# Mutations at the interface between a nanobody and Rof

The binder covers a patch of β-strands on Rof, a transcriptional antiterminator from Leptolyngbya, together with nearby loops and the C-terminal tail. It is a nanobody (VHH), and residues are numbered sequentially along each chain rather than by an antibody scheme. All structures and binding outcomes are predictions, and none has been tested by experiment.

Target sequence: MQPYQPIRCDLYDELVLLAMRHQSCTIVYQDAAHQKIVLEAQIVDVYSQNKQEFLRLQSGTILRLDTLVQVNQLKFKDGSGDFGNF

Starting nanobody: QVQLVESGGGLVQAGGSLRLSCTASGRISSNLAIAWFRQAPGKERDRVSAILLKVDFTWYHDSVKGRFTISRDNAKNTVYLQMNSLKPEDTAVYYCAAIKISSSGSYNEVLYWGQGTQVTVSS

Predicted starting complex, target first:
Amino acid sequence: MQPYQPIRCDLYDELVLLAMRHQSCTIVYQDAAHQKIVLEAQIVDVYSQNKQEFLRLQSGTILRLDTLVQVNQLKFKDGSGDFGNF
Amino acid sequence: QVQLVESGGGLVQAGGSLRLSCTASGRISSNLAIAWFRQAPGKERDRVSAILLKVDFTWYHDSVKGRFTISRDNAKNTVYLQMNSLKPEDTAVYYCAAIKISSSGSYNEVLYWGQGTQVTVSS
Repeated sequence: MQPYQPIRCDLYDELVLLAMRHQSCTIVYQDAAHQKIVLEAQIVDVYSQNKQEFLRLQSGTILRLDTLVQVNQLKFKDGSGDFGNF
Repeated sequence: QVQLVESGGGLVQAGGSLRLSCTASGRISSNLAIAWFRQAPGKERDRVSAILLKVDFTWYHDSVKGRFTISRDNAKNTVYLQMNSLKPEDTAVYYCAAIKISSSGSYNEVLYWGQGTQVTVSS
């Protein structure tokens, strides 16, 4: 796993708001093989651990925030690369 | 149910441009992706580009990035693929597909396929 690269504070705050709303989000993230994974899920927690930042999905899946590409209209990084789950 | 109809294919010289259209005959849920695939003779169907309708996220295969642009017109229930700087290796039947986004990150399922439109790029 790559060294953690913090996301912008305003993006972190937006994720916290989404978690509070308990609504399904469209989430695009990049896996360890640099493939894009797209899913529809609820964020249930956003937290810090060991100087890294994470979110937890309703399914129990945990994503480190620097793997995020886009959540709803919020853009975290560019959308290049393969879609792994197509 | 929904039918997808592609149009805009044809014969074009290398370096030229075409715009493909994918028009849905019925209501498409906003939680779908619309994707373009292509299949050259004797090859497997490849992913080209996709758009997530709810969030306007677009994706491009590296071989077309910078040359192709996916876009949509909700009023016409249509997704476009603008293809510029065409090369002979872009020759294929192009298909649009409607894809259901899963909640688990497992394989996303194609709900509907179009019939395809031929694109031929001559040198």

At the start, CDR2 lies across the strands around target V28, V38 and Q70, while CDR3 runs alongside target E40 and reaches N85 and F86 in the tail. Every mutation is in the binder, and each variant is compared with its parent, the best design so far.

## CDR2 and the strand edge beside CDR3

The mutation F to K at position 57 is predicted to impair binding severely. In the parent, F57 rests against target V28, K36, V69, Q70, G79 and F83, whereas the lysine variant cannot be placed reliably on the target. A charged side chain probably suits this largely nonpolar site poorly, especially near target K36. F57 is retained.

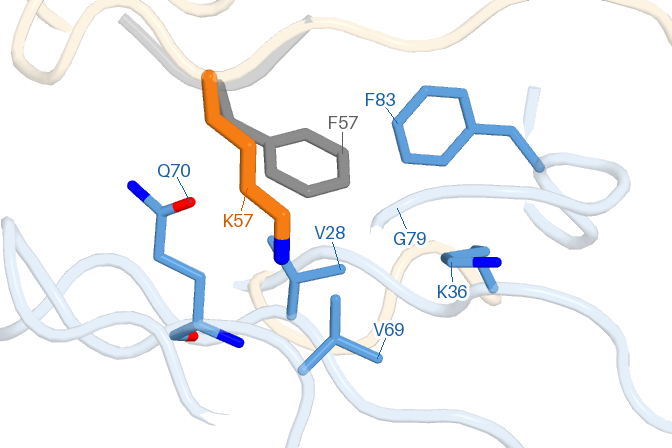
F to K at position 57, overlaid on the parent's pose, with the old side chain in gray, the new one in orange and target residues including V28, K36 and F83 in blue. The close-ups each come from a single predicted structure, whose polar contacts are dashed; the text follows the consensus of the predictions, so the two can differ.

Combining D to T at position 56 with S to E at position 104 gives higher predicted affinity. D56 has no stable contact, but T56 hydrogen-bonds with target Q70 and Q73, partly through backbone atoms. S104 only grazes target L39, while the longer E104 hydrogen-bonds to target S59. These gains appear to outweigh the backbone hydrogen bonds lost by binder V55 and S106, although the two mutations' contributions cannot be separated. Both are carried forward.

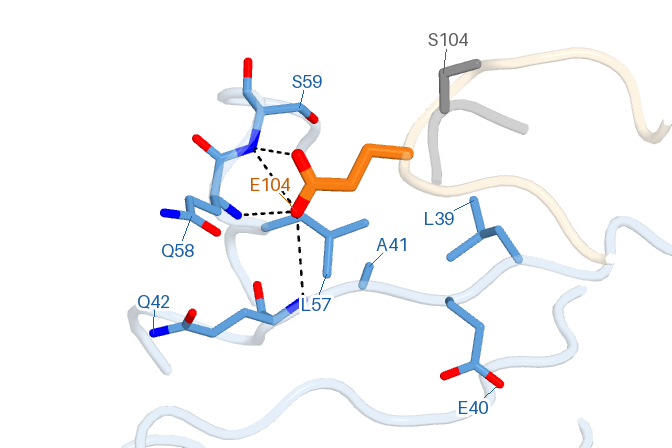
S to E at position 104, with target residues including L39, L57 and S59.

With S to A at position 102, predicted affinity is essentially unchanged, and the parent stays. Either residue makes a backbone-to-backbone hydrogen bond with target E40, so the serine hydroxyl seems dispensable.

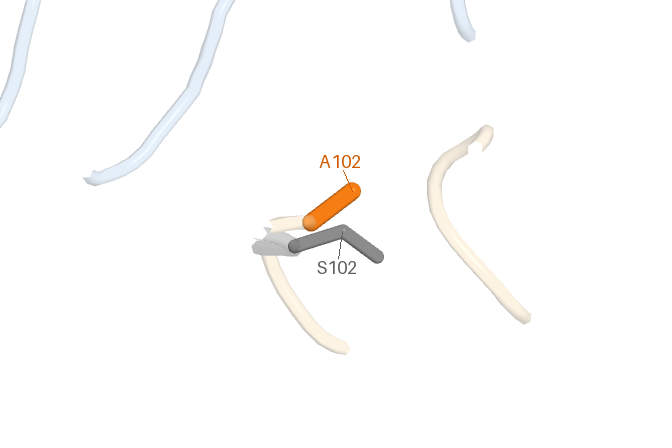
S to A at position 102, with no target residue near enough to draw.

G to P at position 105 comes out ahead in the prediction and becomes part of the parent. Glycine scarcely reaches target L39, whereas the proline ring packs against it. Binder A50 also gains contact with target F83, and binder T56 a backbone hydrogen bond to target K75. Proline plausibly helps by offering nonpolar surface to the leucine and stiffening the loop.

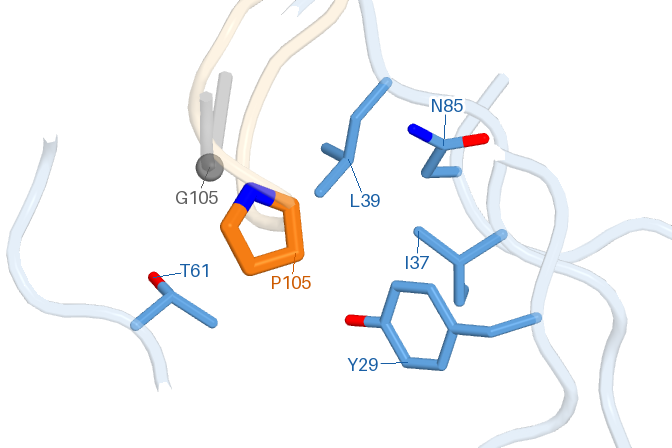
G to P at position 105, with target residues including Y29, I37 and L39.

## CDR1 and the CDR3 backbone

A variant with L to Y at position 32 and S to R at position 102 is level with the parent in the prediction and is not kept. Neither residue at position 32 engages the target consistently, and R102 makes the same backbone bond to target E40 as serine.

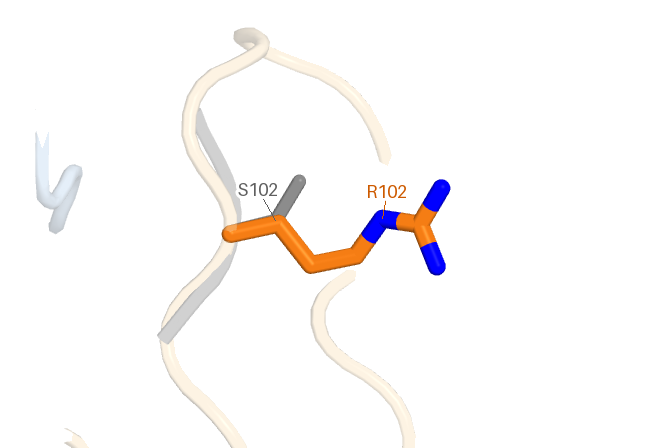
S to R at position 102 in the double variant, with no target residue within drawing range.

On its own, S to R at position 102 also leaves predicted affinity about the same. The backbone bond persists, and the arginine forms no salt bridge with target E40. Binder Y107 gains contact with target F86, while binder T56 and P105 lose theirs with target K75 and L39, respectively. The parent is unchanged.

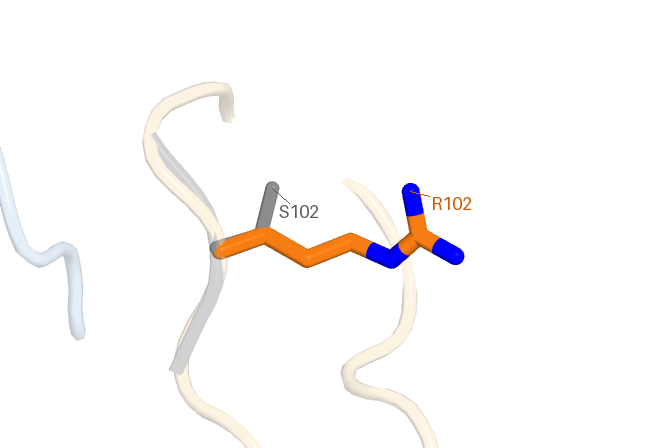
S to R at position 102 alone, with no target residue close enough to show.

Together, L to Y at position 32, I to M at position 34 and V to I at position 110 make no appreciable difference to predicted binding. None of these positions holds a steady contact before or after, which fits the outcome. Elsewhere, binder N31 meets target E40, and the bond from binder T56 to target K75 disappears. The variant is set aside.

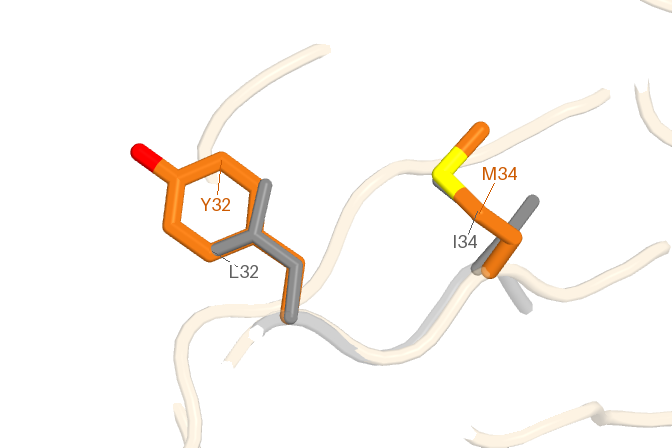
L to Y at position 32 and I to M at position 34, with no target residue near enough to draw.

The combination of L to Y at position 32, S to R at position 102 and V to I at position 110 likewise matches the parent in the prediction and does not replace it. Contacts at the mutated positions are unaltered. Binder P105 picks up target I37, while binder T56 and N108 give up hydrogen bonds to target K75 and N85, with no evident net effect.

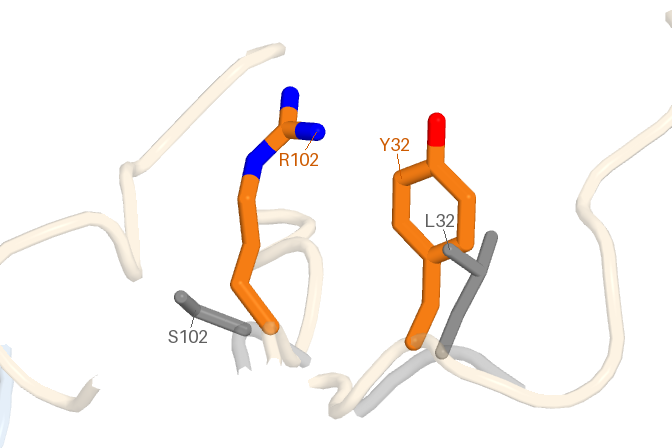
S to R at position 102 and L to Y at position 32, with no target residue in range.

## The strand around target V38 and the C-terminal tail

Predicted affinity is much lower with L to M at position 52 and P to R at position 105, and neither is kept. M52 still touches target V38. R105 exchanges the proline's contact with target L39 for packing against target I37 and a salt bridge with target D31. Meanwhile, binder W59 loses its hold on G81 and D82 in the target's tail. The salt bridge apparently cannot make up for these losses, but either mutation could be responsible.

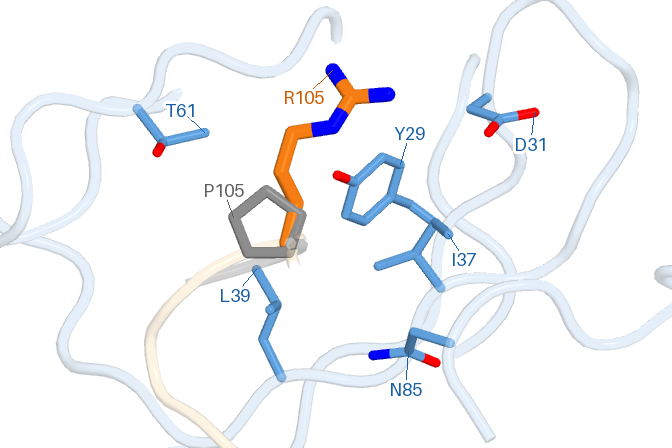
P to R at position 105, with target residues including D31, I37 and L39.

A variant carrying S to R at position 102, V to I at position 110 and L to D at position 111 is predicted to improve binding and becomes the parent. R102 keeps the backbone bond, and position 111 has no stable contact with either side chain. The main change surrounds target F86, which loses binder A33 but gains binder I110, A35, F37 and W59. Fuller enclosure of this ring may outweigh the hydrogen bonds that binder R47 and N108 lose to the tail's backbone. R102 and I110 bring no gain in earlier variants, which suggests an indirect role for D111, though that mutation is not tested alone.

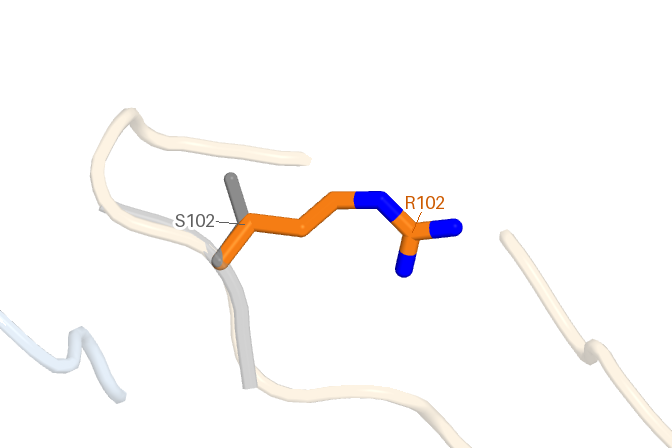
S to R at position 102 in this triple variant, with no target residue close enough to appear.

With L to Y at position 52, S to D at position 103 and S to M at position 106, the design falls far behind in the prediction and is discarded. Y52 retains target V38 and adds F86, D103 settles against target A41 where serine only brushes the surface, and M106 loses serine's faint contacts. Hydrogen bonds from binder T56 to target Q73 and from binder E109 to target N85 disappear. Crowding by the tyrosine or repulsion between D103 and target E40 could contribute, but the cause is not isolated.

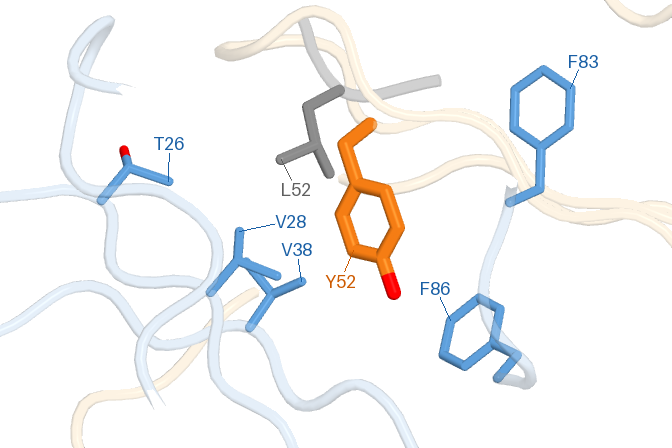
L to Y at position 52, with target residues including V38, F83 and F86.

Pairing Y to F at position 107 with D to L at position 111 lowers predicted affinity, so the parent stands. Y107 hydrogen-bonds to target D31 and lies against target I37 and G84. F107, lacking the hydroxyl, sits against target N85 instead. Target F86 returns to binder A33 at the expense of A35 and F37, and the salt bridge between binder R47 and target D82 breaks. Both the missing hydroxyl and the reversion at position 111 are plausible causes.

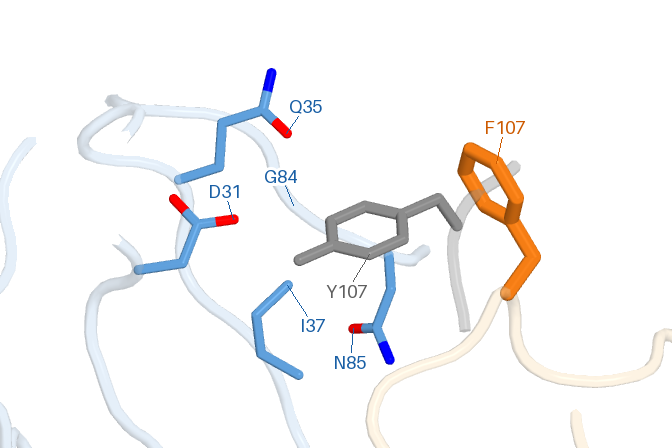
Y to F at position 107, with target residues including D31, I37 and N85.

## CDR3 side chains near target L39 and E40

S to Y at position 103 is predicted to impair binding and is not adopted. Serine only skims the target, whereas tyrosine hydrogen-bonds to target S24 and packs against S24, E40 and A41. Contacts with the tail rearrange, however: despite some gains, binder F37 and W59 lose target F86, and binder A50 loses target F83. The large ring may earn its local contacts by shifting the binder.

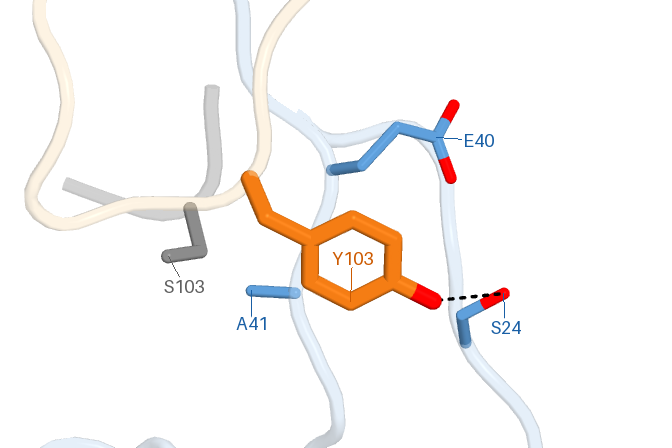
S to Y at position 103, with target S24, E40 and A41.

R to F at position 102 comes out behind in the prediction, and arginine stays. The backbone bond to target E40 survives, but binder A50 and W59 part from target F86, and binder Y107 loses its bond to target D31. New contacts with target E40 and F83 apparently do not compensate. The local contacts do not explain why phenylalanine differs from serine, alanine and arginine here.

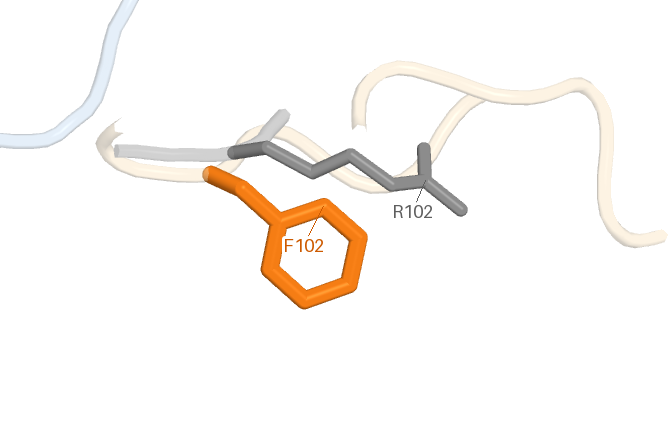
R to F at position 102, with no target residue near enough to show.

Predicted affinity is also lower when R to F at position 102 accompanies E to T at position 104, so neither is carried forward. F102 keeps the backbone bond, while the shorter T104 only brushes target S59, against which glutamate packs. Binder W59, Y107 and E109 lose interactions with target F86, D31 and N85, respectively. Because F102 is unfavorable alone, the effect of threonine remains uncertain.

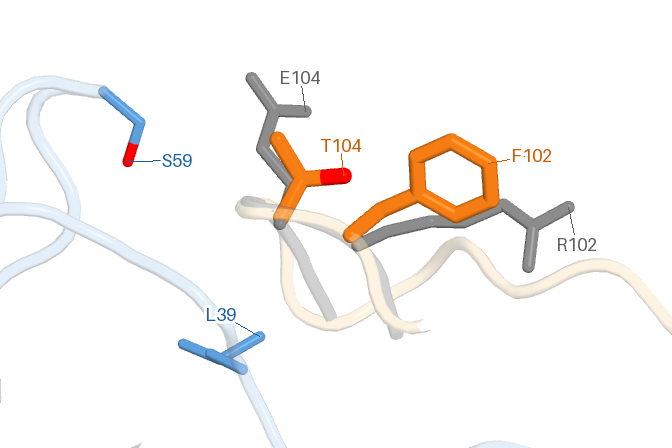
R to F at position 102 and E to T at position 104, with target L39 and S59.

I to A at position 101 is predicted to impair binding, and isoleucine is retained. I101 spans target V38, L39 and E40, whereas alanine reaches only E40. Other contacts shift as well: binder L32 moves against target V38, and binder P105 loses target L39. Reduced nonpolar cover over this strand is the likely cost.

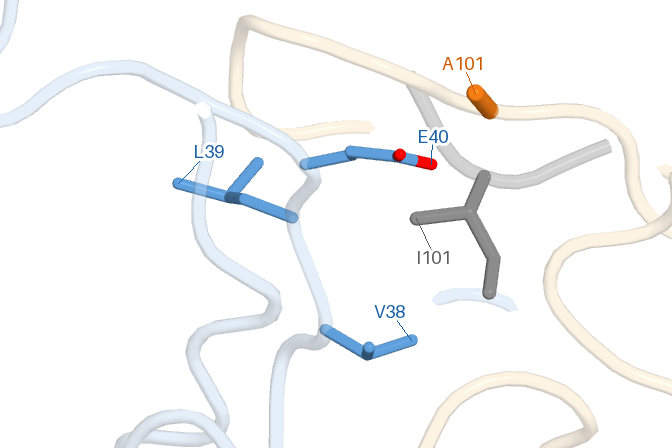
I to A at position 101, with target V38, L39 and E40.

## The interface as a whole

The best design carries D to T at position 56, S to R at position 102, S to E at position 104, G to P at position 105, V to I at position 110 and L to D at position 111. It comes out far ahead of the starting nanobody in the prediction, and its interface is modelled with confidence.

Final nanobody: QVQLVESGGGLVQAGGSLRLSCTASGRISSNLAIAWFRQAPGKERDRVSAILLKVTFTWYHDSVKGRFTISRDNAKNTVYLQMNSLKPEDTAVYYCAAIKIRSEPSYNEIDYWGQGTQVTVSS

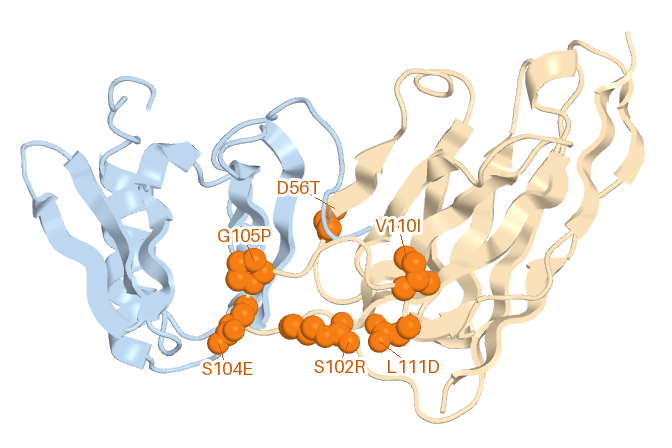
The final complex, with the target in pale blue, the binder in pale orange and side chains that differ from the start as orange spheres.

The predictions favor nonpolar cover over the target's strands: an aromatic ring at binder position 57, a large aliphatic side chain at 101 and proline at 105. They also favor enclosing target F83 and F86 with hydrophobic binder residues such as F37, A50, W59 and I110. Polar contacts surround this core, linking binder K54 to target E40, R47 to target D82, T56 to target Q73 and Y107 to target D31. CDR3 also pairs its backbone with target E40 and N85. Support for binder T56, E104, Y107, I110 and D111 comes only from combined mutations.

Binder position 102 accepts serine, alanine or arginine, but phenylalanine is disfavored. The predictions also argue against lysine at 57, alanine at 101 and tyrosine at 103 and, less certainly, against replacing L52. On this surface, a new salt bridge or hydrogen bond appears to be a poor trade when it loosens the binder's hold on the target's tail.